# Nanobody variants against a cyanobacterial DUF433 protein

A surface that mixes aromatic rings with acidic side chains poses a chemical problem: a binder must cover the rings without stripping water from carboxylates that it cannot pair. The largely helical site examined here, on a DUF433 domain-containing protein from Cyanophyceae, was such a surface, and the binder was a 117-residue nanobody.

Target sequence: MALASNGQTAIIRTERGLTIADTRITLYDVMDYLKAQYPPKFIRDAFNFTDAQIHAALSYIETHRTEVESEYQEV

Starting nanobody: EVQLVESGGGLVQPGRSLTLSCAASGSIDSSYVMGWYRQAPGKQRELVAAIYGSQTYYADSVKGRFTISRDNAKNSIYLQMNSLRPEDTALYYCARMDLSNYRKAYWGQGTQVTVSS

Structure prediction before any mutation:
């Protein structure tokens, strides 16, 4: 689990899978846009994320790439 | 359901300009992320330009030469392509990403742009 800069868990697991805390947006939603080649700033604005939220999502995906990719294929 | 239809492609000489249009049968208002992609033979499809609200994105290879715009009244987006180069030769696609329904993107069939002397 990635931590937000204020110590809160930024990425949590819900029944929908790996989810950005305080949102209904999953890492798989973010992956859709990454695979479509949208830059992080565009993804941040599209989902109305803070800089902390988009950074945590990208960091989690990069450091847990295999796990996230595997789950992405299943959803 | 949304259908996207690109038009405006053609054969042009290097240095010339073209305007591509993408007309939609469903909404493409400012709440949607719209993009122009291109794919040349033997290459991967690449994002060329995107628009969301007032925000735009351009690939480095086209920055300063291409401009994306949206006309909500005509339910269309456009790609103004100036100073065209042979490297811009590709099939150009319009796409809409659906933020409310992940894994749902709508693609057009593409319009061919060929830049050749």
């Amino acid at each position: 689990m990635a931590l937000a800069s204020n110590g809160q868990t930024a990425i949590i697991r819900t029944e929908r899978g790996l989810t950005i805390a305080d949102t209904r947006i999953t890492l798989y939603d973010v992956m859709d846009y990454l695979k479509a080649q949208y830059p992080p700033k565009f993804i941040r604005d599209a989902f109305n994320f803070t800089d902390a939220q988009i950074h945590a999502a990208l960091s989690y995906i990069e450091t847990h790439r295999t796990e996230v990719e595997s789950e992405y294929q299943e959803v | 359901e949304v259908q996207l239809v690109e038009s405006g492609g053609g054969l042009v000489q290097p240095g010339r300009s073209l305007t591509l249009s993408c007309a939609a049968s469903g909404s493409i208002d400012s709440s949607y992320v719209m993009g122009w992609y291109r794919q040349a033979p033997g290459k991967q499809r690449e994002l060329v330009a995107a628009i969301y609200g007032s925000q735009t994105y351009y690939a480095d290879s086209v920055k300063g030469r291409f401009t994306i715009s949206r006309d909500n009244a005509k339910n269309s987006i456009y790609l103004q392509m100036n100073s065209l180069r042979p490297e811009d030769t590709a099939l150009y696609y319009c796409a809409r990403m659906d933020l409310s329904n992940y894994r749902k993107a709508y693609w057009g069939q593409g319009t061919q742009v060929t830049v050749s002397s």

All structures and outcomes were computed predictions, not laboratory measurements. Residues were numbered sequentially along each chain, not by an antibody scheme. Each mutant was made from and compared with the current lead, initially the starting nanobody.

## The CDR2 edge

Bearing the T56V substitution in CDR2, the binder was predicted to bind with about the same strength. Threonine and valine, which are similar in shape, both only grazed target Phe42, suggesting that the hydroxyl mattered little. Thr56 was retained.

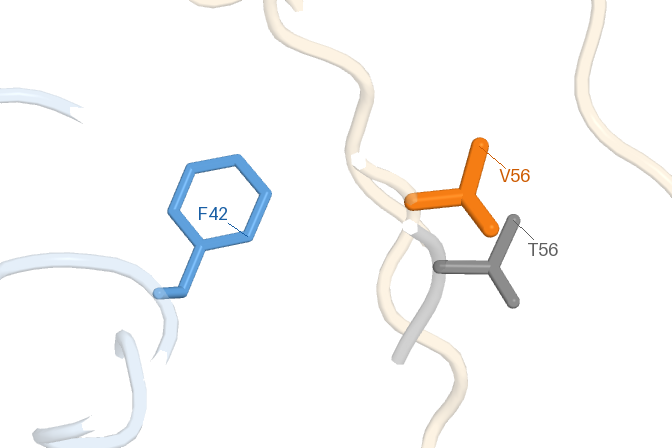
T56V near target Phe42, with the old side chain gray, the new one orange and the target's residues blue. Only one of the repeated predictions is pictured each time, with dashes for its possible hydrogen bonds; some don't hold up in repeat predictions, and the text doesn't count them.

Introducing Q55Y into CDR2 left the predicted affinity essentially unchanged. Gln55 had rested against target Asp45 and hydrogen-bonded to it, whereas tyrosine kept only the packing. The hydrogen bond therefore appeared replaceable, but the mutation was not adopted.

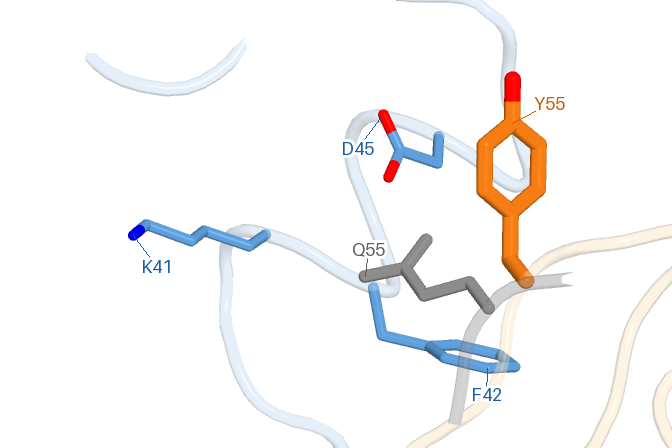
Q55Y with target Lys41, Phe42 and Asp45.

Applied at the same position, Q55L was predicted to be beneficial for binding. Leucine also gave up the hydrogen bond, but packed against target Phe42 and Ala46 as well as Asp45. Its branched hydrocarbon probably fitted this nonpolar stretch of helix better than glutamine or tyrosine did. This mutant became the current lead.

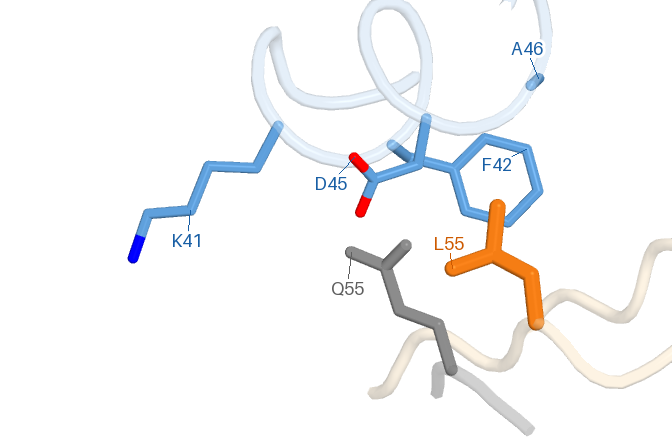
Q55L with target Lys41, Phe42, Asp45 and Ala46.

## The CDR3 loop and the CDR2 flank

With S100V in CDR3, the binder was expected to hold the target about as strongly as before. Ser100 had made no stable contact, while valine leaned on target Asp29, a charged partner that presumably offered it little. Binder Met97 also lost its packing against target Ala36. Serine was kept.

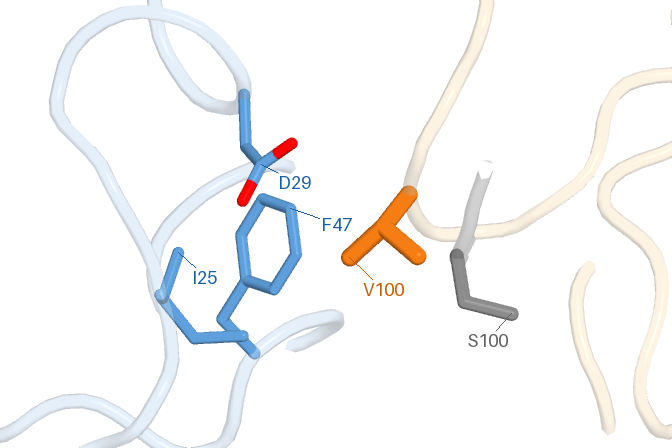
S100V with target Ile25, Asp29 and Phe47.

Introducing Y102A into CDR3 greatly increased the predicted affinity. Tyr102 had packed against target Asp32. Alanine kept that contact, reached target Tyr33 and formed a backbone hydrogen bond to Asp32, although the backbone bond from binder Leu99 to Tyr33 was lost. Removing the bulky ring plausibly let the loop settle closer to the helix. Y102A joined Q55L in the current lead.

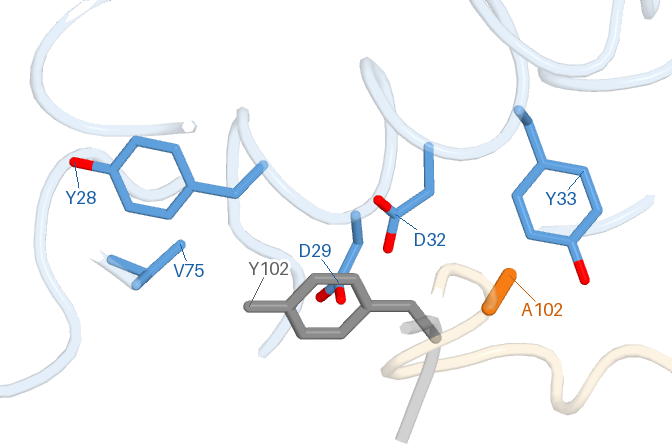
Y102A with target Tyr28, Asp29, Asp32, Tyr33 and Val75.

Applied to this lead, T56Y in CDR2 was predicted to be neutral and was not retained. Even the large ring only brushed target Phe42, as threonine had. Elsewhere, binder Ser100 gained a hydrogen bond to target Asp29, and binder Arg103 lost its packing against target Val75.

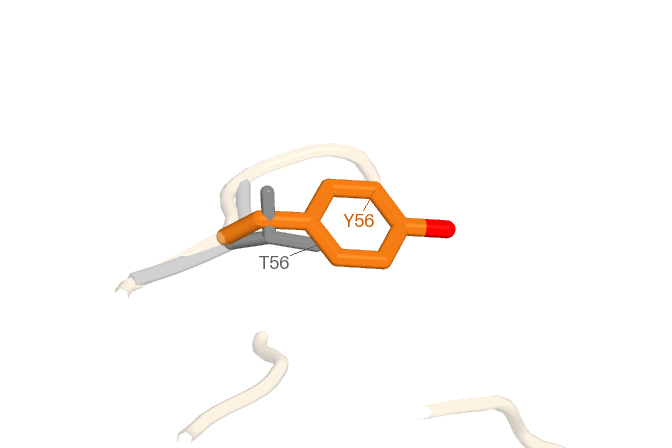
T56Y, with no target residue near enough to be drawn.

Bearing Y52F in CDR2, the binder showed about the same modelled binding strength. Both rings lay against target Ala46, so the tyrosine hydroxyl seemed unnecessary for this small nonpolar contact. The current lead kept Tyr52.

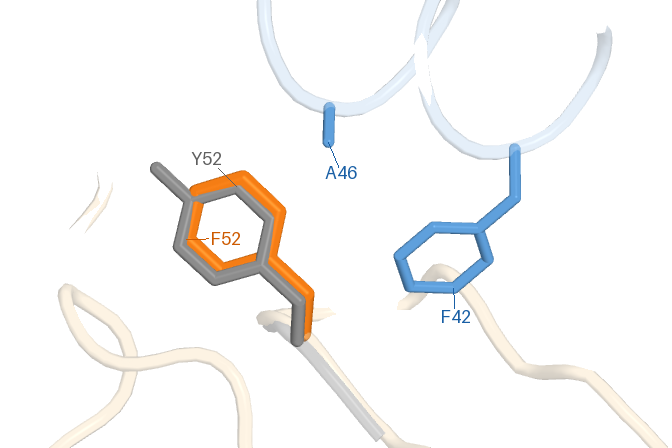
Y52F with target Phe42 and Ala46.

Introducing Y57W+L99F+S100N sharply decreased the predicted affinity, and the set was dropped. In CDR2, Trp57 covered target Pro39 and Phe42, as tyrosine had. In CDR3, Phe99 kept leucine's contacts with target Ala46 and Phe47 and added a backbone hydrogen bond to Tyr33, while position 100 moved from grazing target Ile25 and Asp29 to grazing Arg24. Binder Ala102 lost its backbone bond to target Asp32. The larger rings may have disturbed the fit, but no single mutation could be blamed.

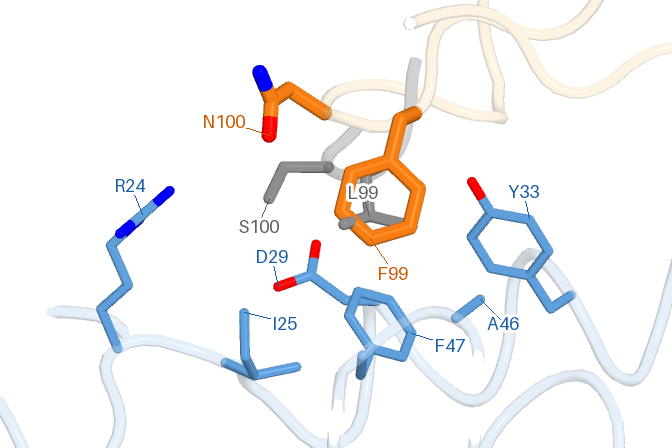
L99F+S100N with target Arg24, Ile25, Asp29, Tyr33, Ala46 and Phe47.

## The aromatic patch and its rim

Applied to CDR3, M97D was predicted to be highly detrimental to binding. Met97 had packed against target Tyr33 and Ala36, whereas aspartate scarcely reached Tyr33 and Tyr38. Hydrogen bonds from binder framework residues Tyr37 and Leu47 to target Ala36 and Gln37, respectively, also disappeared. A short, charged group was probably costly to bury where a flexible nonpolar chain had fitted. Methionine stayed.

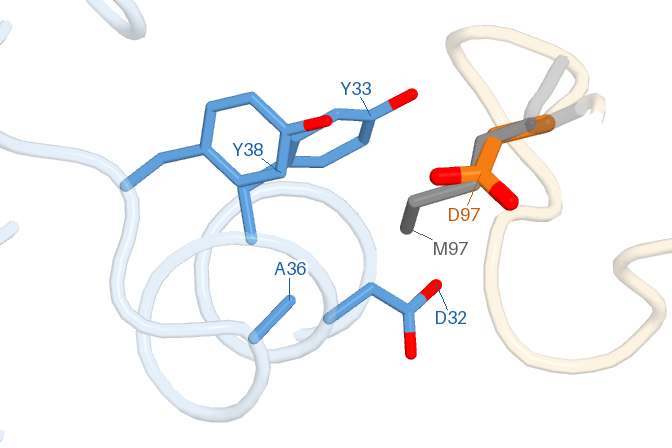
M97D with target Asp32, Tyr33, Ala36 and Tyr38.

Carrying Y57V in CDR2, the binder was predicted to bind far less strongly. Tyr57 had spanned target Pro39 and Phe42, but valine reached only Phe42, and the binder shifted on the target. Its framework contacts rearranged, and its Val33 came away from target Tyr33 and Tyr38. The broad ring of Tyr57 seemed to help set the docking orientation, and it was retained.

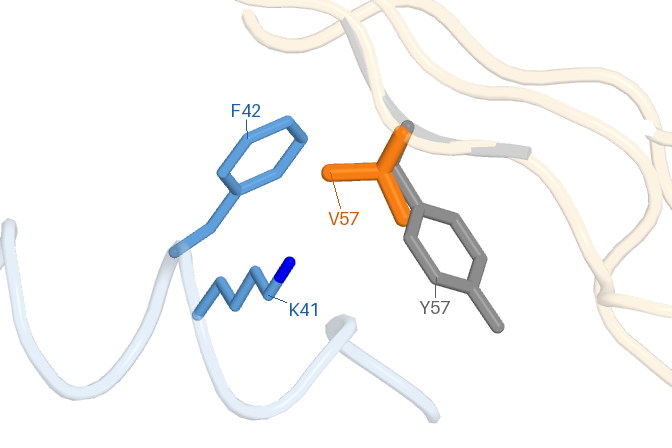
Y57V with target Lys41 and Phe42, the old binder superimposed on the new pose.

Introducing A50V+Y57F+N101T greatly lowered the computed affinity, and none of these was kept. In CDR2, Val50 still packed against target Tyr38 and Phe42, and Phe57 against Pro39 and Phe42. In CDR3, Thr101 lost the backbone hydrogen bond that asparagine had made to target Asp29. Binder Leu47 also lost its bond to target Gln37. Crowding at position 50 or an altered CDR3 backbone might have contributed, but the effects were not separated.

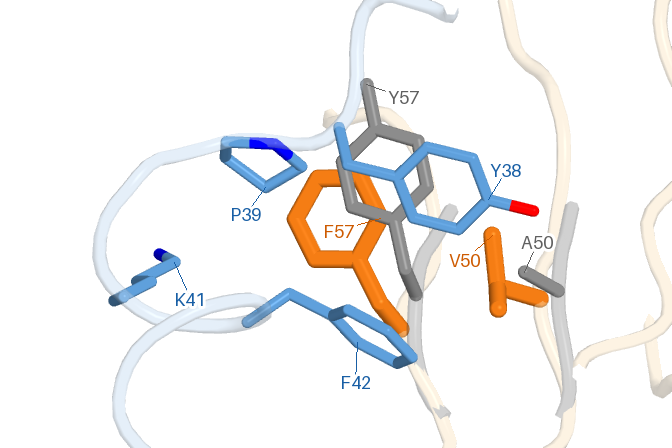
A50V+Y57F with target Tyr38, Pro39, Lys41 and Phe42.

Applied to CDR2, L55E was predicted to be severely detrimental. Leucine's packing against target Phe42, Asp45 and Ala46 gave way to a carboxylate close to that of Asp45, and binder Ala102 lost its backbone bond to target Asp32. Since uncharged glutamine and tyrosine had been tolerated here, repulsion probably compounded the loss of packing. Leu55 remained.

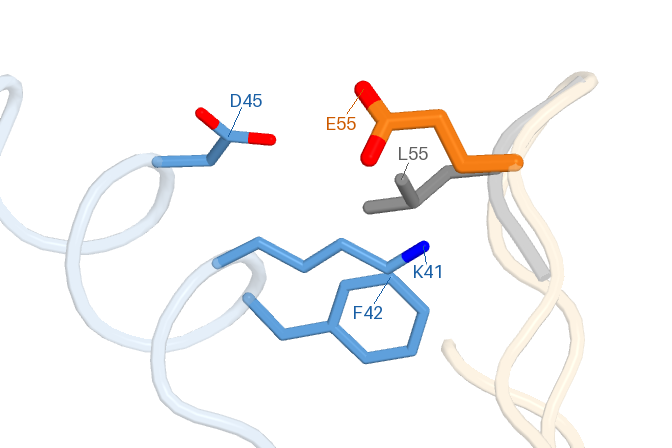
L55E with target Lys41, Phe42 and Asp45, the old binder superimposed on the new pose.

## The CDR loops across the helical face

Bearing D98G+S100I+N101G in CDR3, the binder was predicted to bind with similar strength, and the current lead stood. Gly98 and Gly101 preserved the backbone hydrogen bonds to target Tyr33 and Asp29, respectively, consistent with such bonds needing no particular side chain. Ile100 packed against target Ile25, which serine had only skimmed.

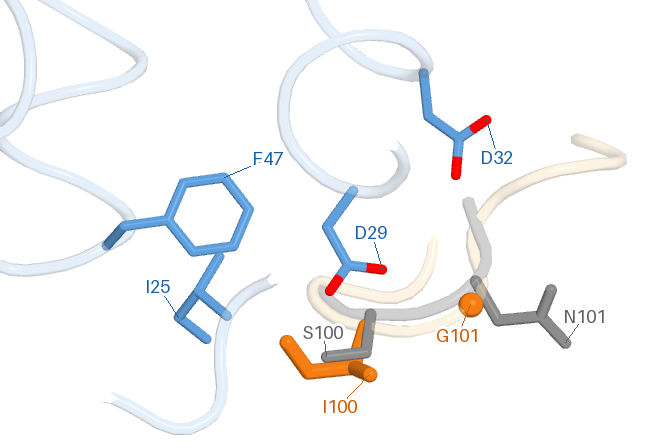
S100I+N101G with target Ile25, Asp29, Asp32 and Phe47.

Introducing T56L into CDR2 left the modelled affinity about the same, and threonine was kept. Like threonine, valine and tyrosine, leucine made only glancing contact with target Phe42, suggesting that this side chain lay largely outside the interface.

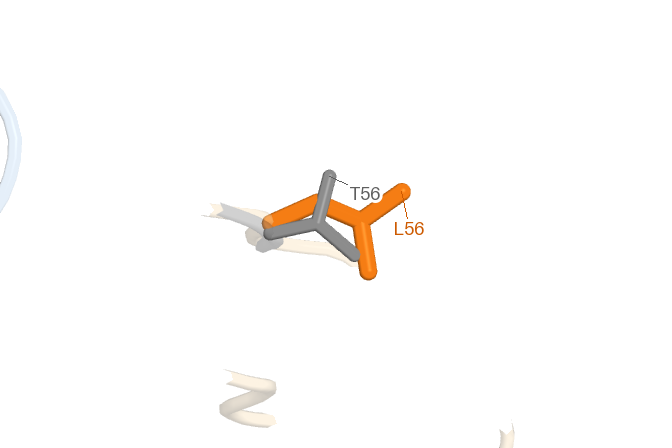
T56L, with no target residue within drawing distance.

Applied to CDR1, V33L was predicted to be strongly detrimental and was discarded. Leucine met the same target rings as valine, those of Tyr33, Tyr38 and Phe42. However, binder Ala50 lost its packing against Phe42, and binder Ala102 its backbone bond to target Asp32. The longer side chain may have overfilled a snug space and pushed other contacts apart.

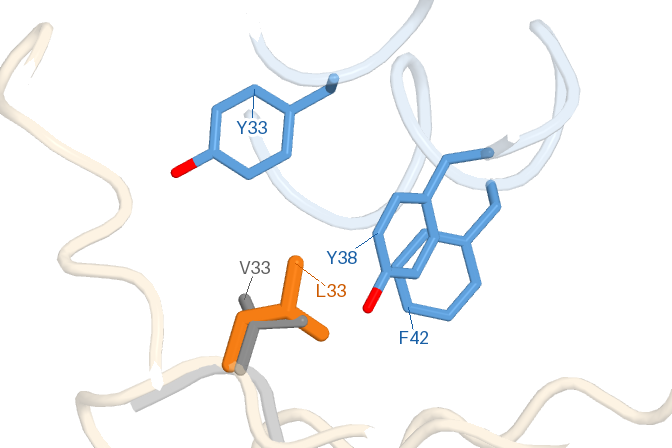
V33L with target Tyr33, Tyr38 and Phe42.

Bearing G35A+Y52K+D98S, the binder was predicted to bind more strongly, and it became the current lead. Each new residue behaved like its predecessor: Ala35 in CDR1 grazed target Tyr38, Lys52 in CDR2 packed against target Ala46, and Ser98 in CDR3 made a backbone hydrogen bond to target Tyr33. The contacts thus did not explain the gain. A more positive net charge may have suited the acidic site, but no individual mutation could be credited.

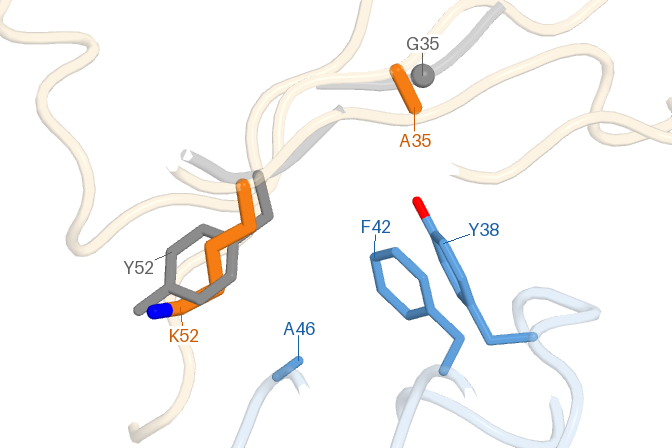
G35A+Y52K with target Tyr38, Phe42 and Ala46.

Introducing S100L into CDR3 made little difference to the predicted affinity. Leucine rested against target Asp29, which serine had hardly reached, but as with valine, hydrocarbon beside a carboxylate brought no apparent benefit. Ser100 was retained.

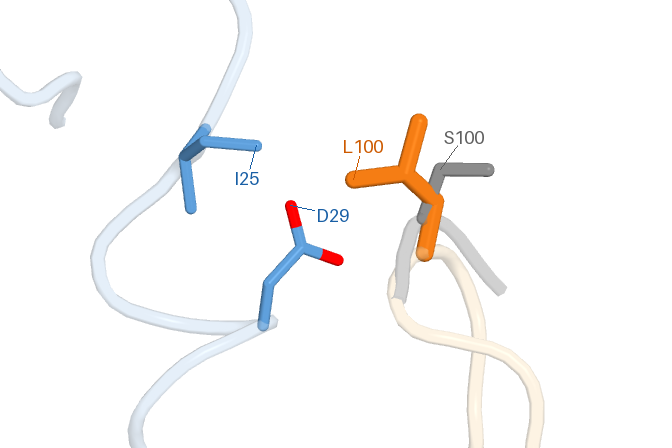
S100L with target Ile25 and Asp29.

Applied to the current lead, the CDR3 reversion A102Y was predicted to be detrimental, so alanine stayed. Tyrosine gave up alanine's packing against target Asp32 and Tyr33. It instead hydrogen-bonded to target Thr26 and the Arg16 backbone, and packed against Thr26, Tyr28 and Val75. Binder Arg103 meanwhile lost its salt bridge with Asp32 and its packing against Val75. The ring's new contacts apparently did not repay those it displaced.

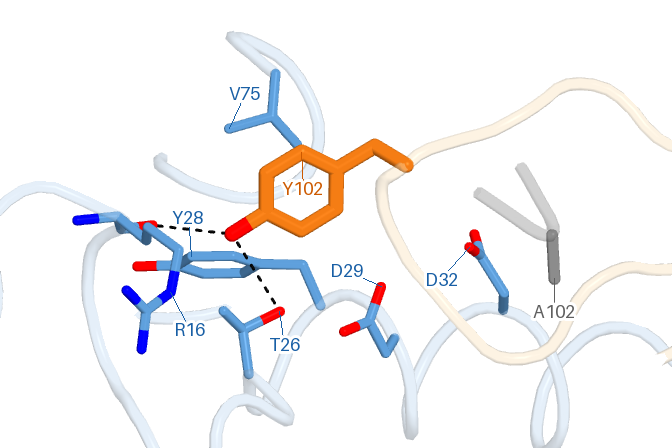
A102Y with target Arg16, Thr26, Tyr28, Asp29, Asp32 and Val75, the old binder superimposed on the new pose.

## The interface as a whole

The best design overall carried G35A+Y52K+Q55L+D98S+Y102A. It was predicted to bind far better than the starting nanobody, and its interface was modelled with confidence.

Final nanobody: EVQLVESGGGLVQPGRSLTLSCAASGSIDSSYVMAWYRQAPGKQRELVAAIKGSLTYYADSVKGRFTISRDNAKNSIYLQMNSLRPEDTALYYCARMSLSNARKAYWGQGTQVTVSS

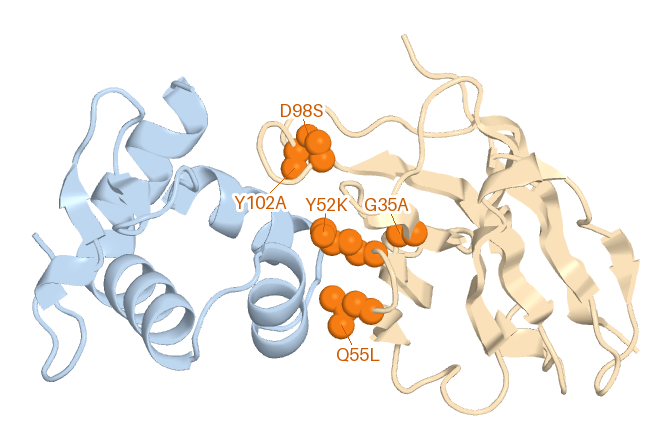
The final complex, with the target pale blue, the binder pale orange and side chains that differ from the start shown as orange spheres.

The predictions favored a closely fitted nonpolar cover for target Tyr33, Tyr38 and Phe42. On the binder, this meant compact valine at position 33, flexible methionine at 97, leucine at 55 and a tyrosine ring at 57 spanning target Pro39 and Phe42. Binder Ala50 and Leu99 extended this surface, although neither was varied alone. Around it, framework Tyr37, Arg45 and Leu47 hydrogen-bonded to target Ala36 or Gln37. In CDR3, a small residue at 102 was favored beside Arg103, which paired with target Asp32 and lay against Tyr72 and Val75.

The predictions disfavored acidic side chains at binder positions 55 and 97, added bulk at 33 and 102, and loss of the ring at 57. Positions 56 and 100 tolerated several hydrophobic replacements without benefit, suggesting that nonpolar surface helped only where it closely matched the target.